Designing a minibinder against a DUF4176 domain-containing protein

This site on a DUF4176 domain-containing protein mixes aromatic and aliphatic side chains with amides and charges of both signs. A binder has to cover the nonpolar surface without stranding polar groups away from water. All structures and binding effects here are model predictions, and experiments might show something different.

Target sequence: MNVLPIGSVVRLKNGDVKLMILNRAPLYNKNGIIGYFDYSACIYPTGKVEEQVYFFNHENIEEIYFEGYIDEEEELFQKQYQLKMKDIPYERFKIEVSVK

Starting minibinder, 71 residues: MLRLLKVIKFRVGDWRVEITVPEDEEEDDPDLEYEVYIYDPKGLLWPKAVGVDSVKKAKKDIRKIVKEWLQ

The two are predicted to dock like this:
Amino acid sequence: MNVLPIGSVVRLKNGDVKLMILNRAPLYNKNGIIGYFDYSACIYPTGKVEEQVYFFNHENIEEIYFEGYIDEEEELFQKQYQLKMKDIPYERFKIEVSVK
Amino acid sequence: MLRLLKVIKFRVGDWRVEITVPEDEEEDDPDLEYEVYIYDPKGLLWPKAVGVDSVKKAKKDIRKIVKEWLQ
């Protein structure tokens, strides 16, 4: 599965705010339990303000406005990412998206 | 407003780890917000880790992540 490049601009289901992807598979320590999300992002276009970062998964995305820059380094990252994610020993956390 | 950060560096074998924390907070505070950057021997940056804990506990968790998953 291909992940979006950093710099991609998206919007979540039930959200009005544009987000710019910062990390793929960030690890998160939730009350002593380590898990991960598919992405972390900041608010677009203002950026990361006072450590304000959003965590979410690919299925939480409603719309992709822009896919970030892809070069040979990003292609290498994608290959290594796929290899490591096959053996990741941590659960993928989920967020509940209110779709009503 | 402006929040200065400090970087605490350590190694897990040939891997380099950098923990970023607010400069004005105590390292033994169990509510310290941290971000971690992990580099393999070739310099490739791997998945970032974040959390809330003391620096000592964060180091322990990151050593485990590197040894058990990334290496």

Each design mutates the best binder so far, called the incumbent, and is compared with it. Mutations carry forward only when a design becomes the incumbent. Residues belong to the binder unless marked as the target's.

1. W to K at position 69 is predicted to weaken binding. A large aromatic in the helix becomes a flexible cation, but neither version has a reliable placement on the target, so contacts cannot explain the result.

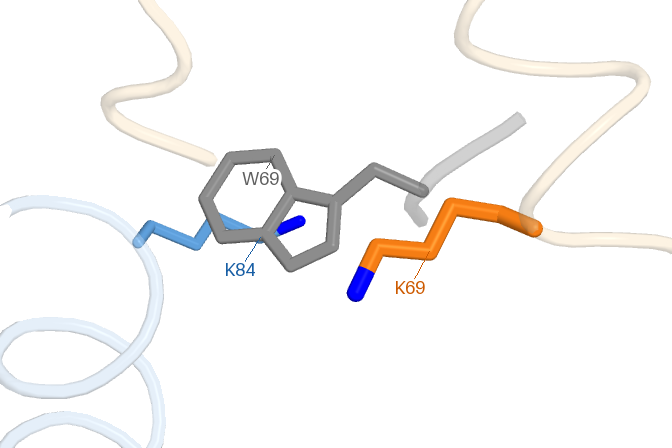
W to K at position 69 near target K84, with the old binder laid onto the new pose, the old side chain gray, the new one orange and target residues blue. In every panel, a dashed line is a polar contact in that particular model; the text follows the consensus of the predictions, so the two can differ.

2. V to A at position 50 with W to H at position 69 is disfavored by the calculation. The fourth strand and the helix both give up nonpolar surface, and the binder's placement remains uncertain.

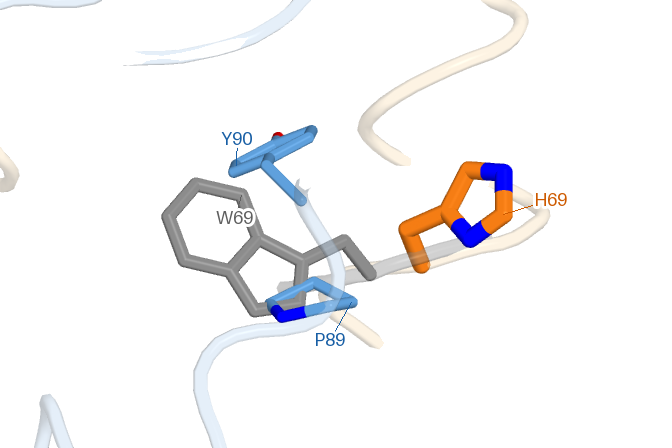
W to H at position 69 near target P89 and Y90, with the old binder overlaid on the new pose.

3. With I to Q at position 65, predicted binding is weaker. An amide replaces a branched hydrocarbon on the helix, with no dependable complex to interpret.

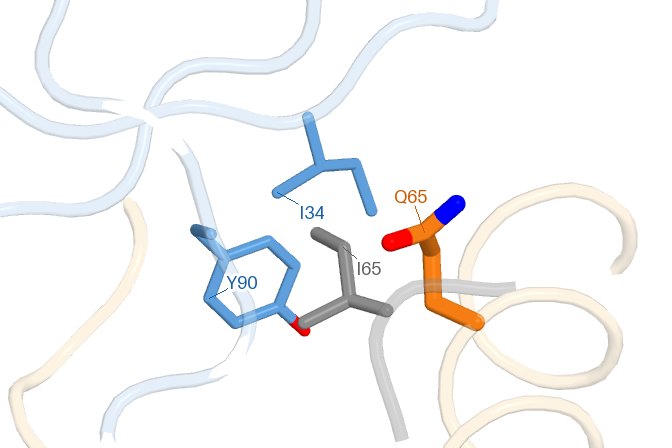
I to Q at position 65 near target I34 and Y90, with the old binder overlaid on the new pose.

4. E to D at position 35 with W to H at position 69 is computed to be unfavorable. An acid on the third strand shortens and the helix ring shrinks, and how the chains meet is still unresolved.

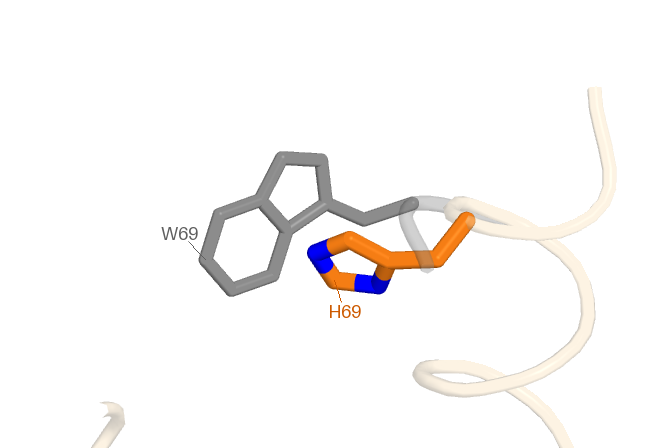
W to H at position 69, with the old binder overlaid on the new pose and no target residue close enough to draw.

5. R to Y at position 3 with W to H at position 46 is less likely to bind, by the model. These mutations, in a loop and the fourth strand, yield no trustworthy contacts. The starting sequence remains the incumbent.

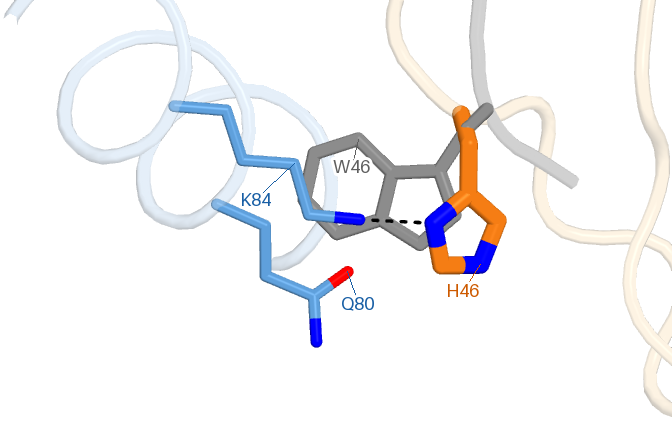
W to H at position 46, with target Q80 and K84.

6. K to Y at position 48 with V to K at position 52 is predicted to strengthen binding greatly. A well-defined complex appears. On the fourth strand, Y48 rests against target N23 and forms a backbone hydrogen bond with target L27, as paired strands do, while K52 only grazes target N29. Neither mutation can be credited alone, and both enter the new incumbent.

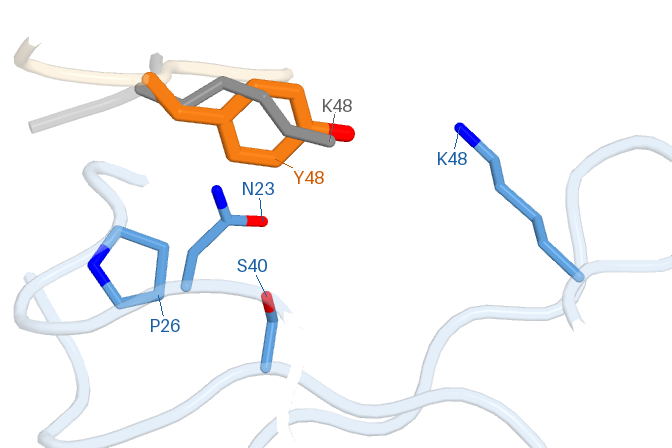
K to Y at position 48, with target N23, P26, S40 and K48.

7. Y to D at position 48 is predicted to weaken binding. The backbone bond to target L27 survives, but packing against target N23 gives way to a hydrogen bond, and R3 loses its salt bridge to target E51. The new bond may not repay the cost of stripping water from a carboxylate.

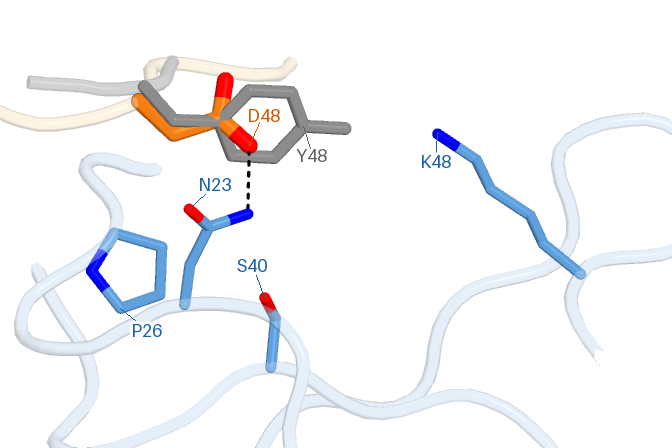
Y to D at position 48, with target N23, P26, S40 and K48.

8. I to Y at position 65 with W to Y at position 69 is strongly disfavored by the calculation. In the incumbent, I65 lies against target L27 and Y90, while W69 contacts target L27, K84, M85, I88 and P89 and hydrogen-bonds to the backbone of that K84. The mutant cannot be placed reliably, suggesting that at least one tyrosine fits this largely nonpolar patch poorly.

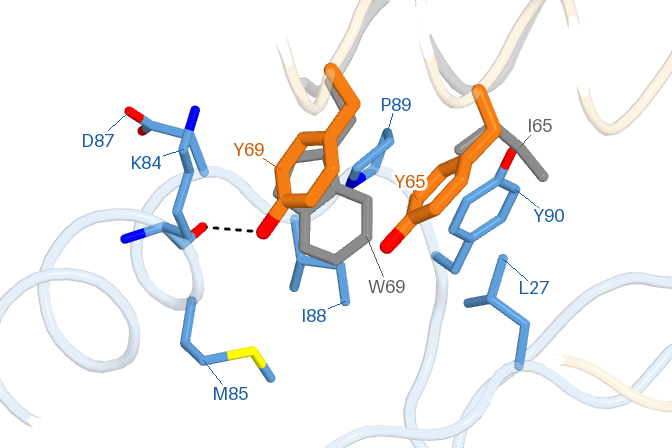
I to Y at position 65 and W to Y at position 69, with target residues including L27, K84, M85 and Y90.

9. With Y to F at position 48 and D to M at position 53, predicted binding is much weaker. The ring beside target N23 loses its hydroxyl, and a loop acid that brushes target N29 turns nonpolar. The complex becomes uncertain, and the old contacts do not reveal which mutation is responsible.

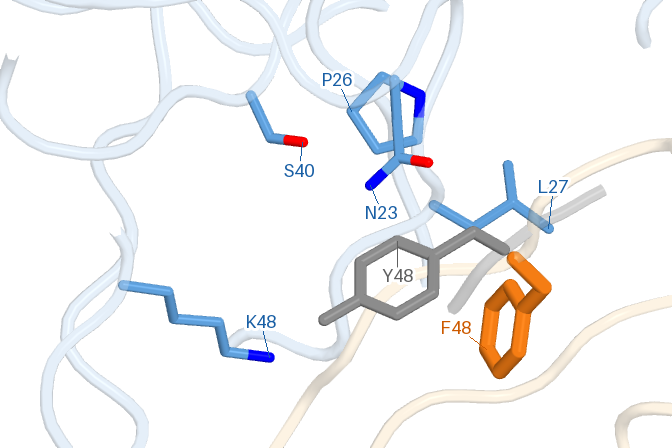
Y to F at position 48, with target N23, P26, L27, S40 and K48.

10. V to L at position 50 with I to Y at position 65 is computed to be highly unfavorable. V50 in the incumbent pairs its backbone with target L27 and N29 and nestles against target Y28 and F55. No clear binding mode survives. Leucine may suit the strand less than β-branched valine, or tyrosine may crowd target L27 and Y90.

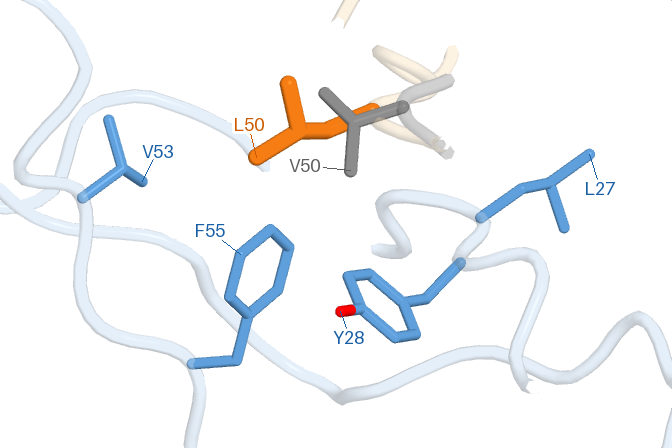
V to L at position 50, with target L27, Y28, V53 and F55.

11. V to A at position 36 is favored by the calculation. Neither residue at this third-strand position keeps contact with the target. Elsewhere, L44 gains packing against target F77 and R3 loses its salt bridge to target E51, so the benefit is presumably indirect. This design becomes the incumbent.

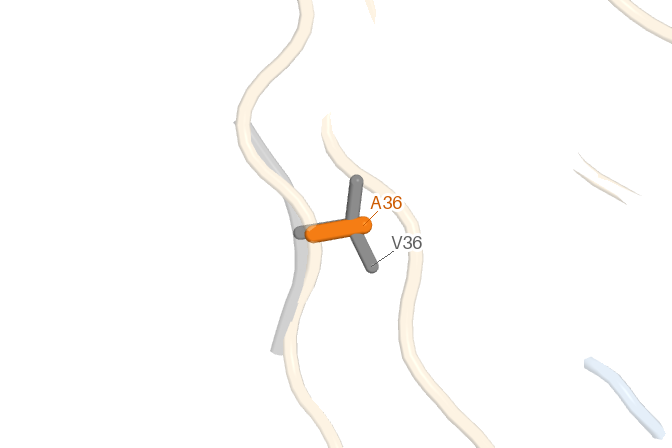
V to A at position 36, with no target residue close enough to draw.

12. E to N at position 35 with I to L at position 65 is far less likely to bind, by the model. N35 removes a like charge near target E51 and makes no lasting contact, while L65 meets target L27 and Y90 just as isoleucine does. These contacts do not explain so large a loss.

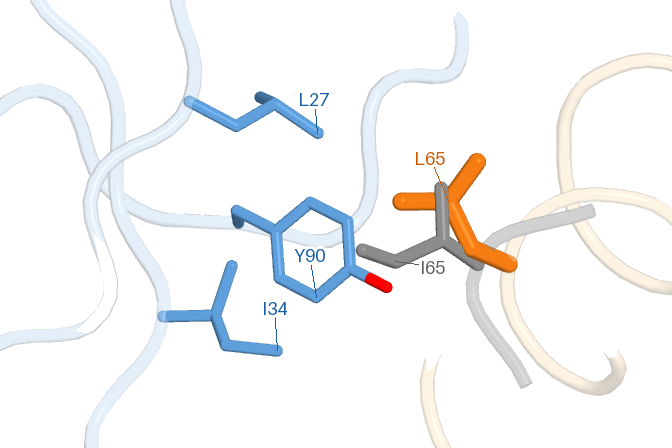
I to L at position 65, with target L27, I34 and Y90.

13. With Y to E at position 37 and Y to K at position 48, predicted binding is stronger. Position 37, on the third strand, has no persistent target contact either way. The restored lysine keeps the packing against target N23 and the backbone bond to target L27, so neither requires a ring. D61 gains contact with target I34, while A49 loses contact with target L27. The two effects cannot be separated, and both mutations pass into the incumbent.

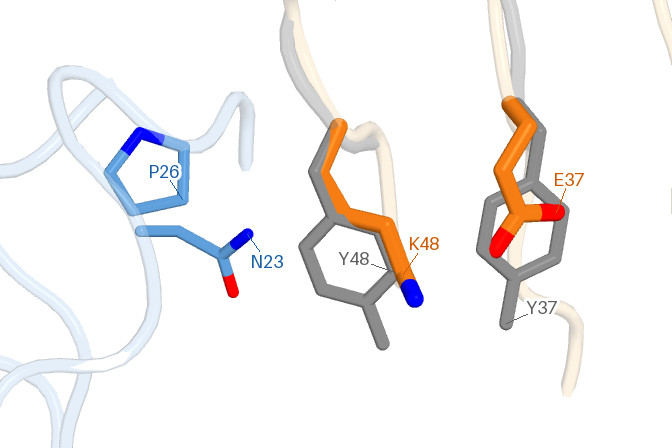
Y to E at position 37 and Y to K at position 48, with target N23 and P26.

14. D to A at position 53 with D to P at position 61 is predicted to weaken binding sharply. Alanine loses the hydrogen bond that D53 now makes to target N29. P61 still touches target I34, and I65 joins it there, but proline lacks the backbone NH that helices use. The lost bond or a strained helix could be responsible.

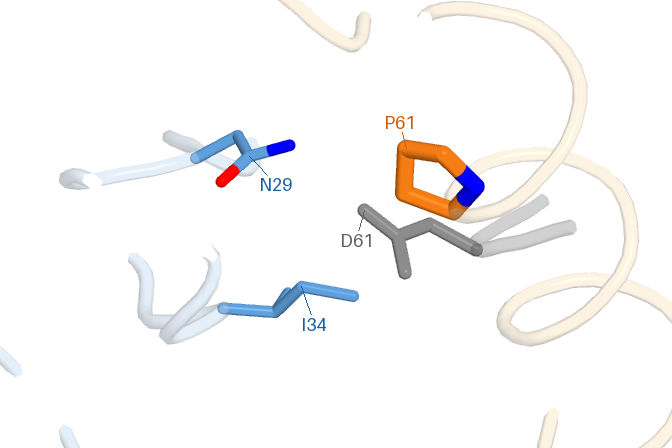
D to P at position 61, with target N29 and I34.

15. Y to R at position 34 with E to K at position 35 is heavily disfavored by the calculation. On the incumbent's third strand, Y34 hydrogen-bonds to target N29, and E35 now forms a salt bridge with target K48 while still near target E51. The mutant has no dependable placement. Repulsion from target K48 may contribute, as may losing the tyrosine.

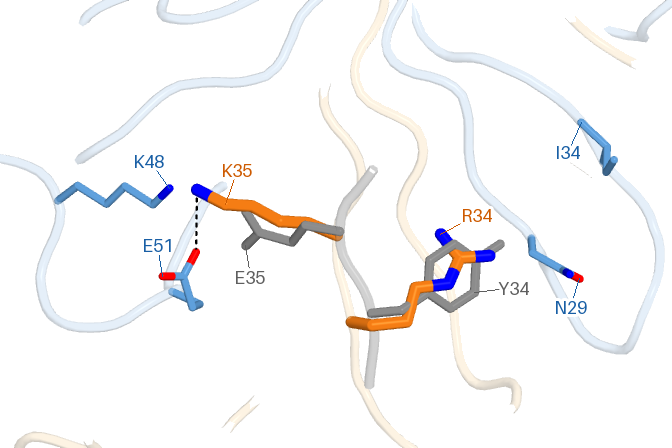
Y to R at position 34 and E to K at position 35, with target N29, I34, K48 and E51.

16. K to S at position 57 makes predicted binding much weaker. This helix lysine only skims target G32, and serine holds no contact. Elsewhere, W46 loses its hydrogen bond to the backbone of target R24 and its packing against target M85, which suggests that a peripheral mutation can disturb the core of the interface.

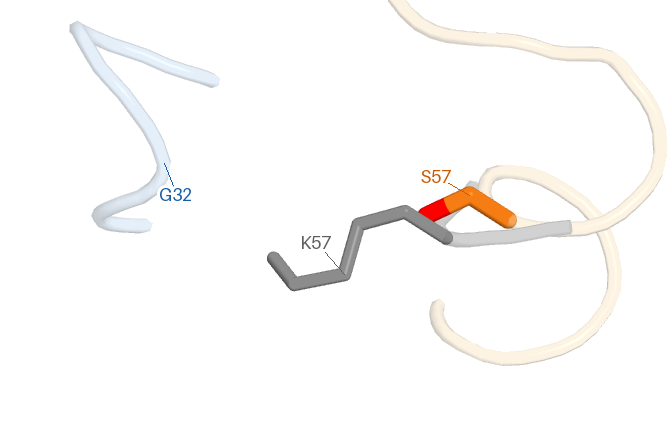
K to S at position 57, with target G32.

17. Y to F at position 34 with G to A at position 51 is computed to be very unfavorable. Phenylalanine lacks the hydroxyl that presumably bonds to target N29, and alanine adds a methyl where the fourth strand passes that same residue. Either could explain why the complex is no longer well defined.

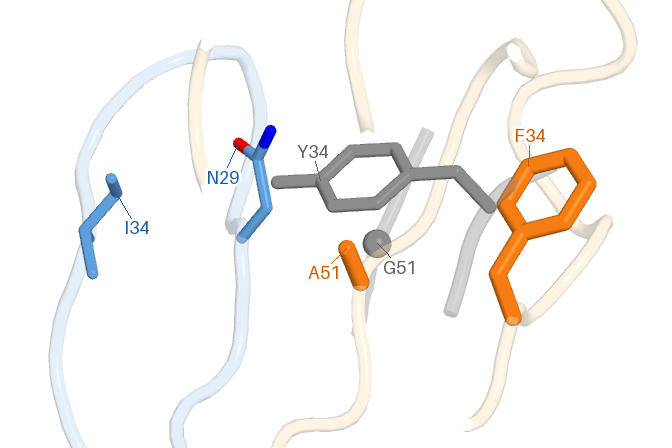
Y to F at position 34 and G to A at position 51, with target N29 and I34.

18. E to T at position 35 with D to E at position 61 is much less likely to bind, by the model. T35 gives up the salt bridge to target K48 and scarcely reaches target E51. E61 stays against target I34, but D53 loses its hydrogen bond to target N29. Both polar losses may contribute.

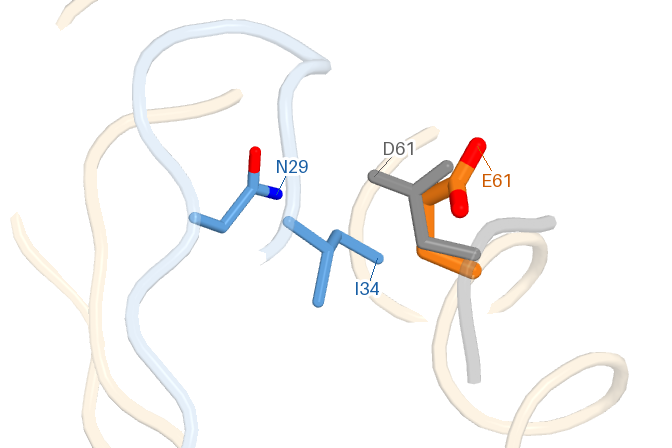
D to E at position 61, with target N29 and I34.

Design 13 is the best overall, with far stronger predicted binding than the start. Its net mutations are V to A at position 36, Y to E at position 37 and V to K at position 52. None is a main contact, so they may act through the binder's shape or positioning.

Final sequence: MLRLLKVIKFRVGDWRVEITVPEDEEEDDPDLEYEAEIYDPKGLLWPKAVGKDSVKKAKKDIRKIVKEWLQ

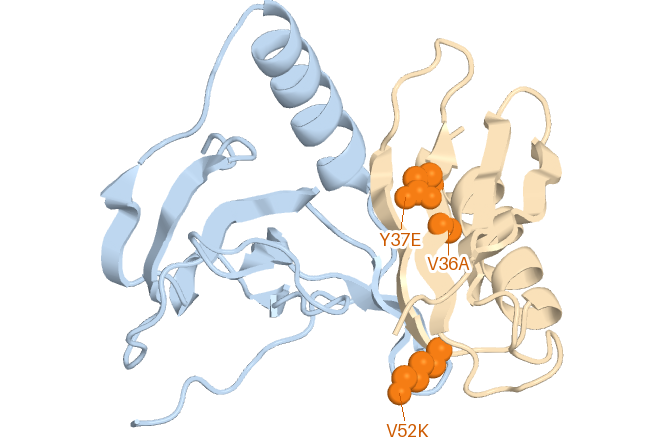
The whole final complex, with the target pale blue, the binder pale orange and side chains that differ from the start as orange spheres.

The predictions favor a binder that pairs a strand with the target, using the backbones of positions 48 and 50 to bond to target L27 and N29. Nonpolar side chains surround this pairing: valine at 50 against target Y28 and F55, proline at 47 against target L27, and isoleucine at 65 against target L27 and Y90. Tryptophans at 46 and 69 combine broad packing around target K84 and M85 with hydrogen bonds to the target backbone.

The favored polar contacts are tyrosine at 34 and aspartate at 53 for target N29, and glutamate at 35 for target K48. Binder position 48 accepts lysine or tyrosine, and the best design retains lysine at 52 and 57. Single mutations argue against aspartate at 48, serine at 57, glutamine at 65 and lysine at 69. Paired mutations, less conclusively, argue against resizing the nonpolar anchors, putting proline in the helix, or removing the partners of target N29 and K48.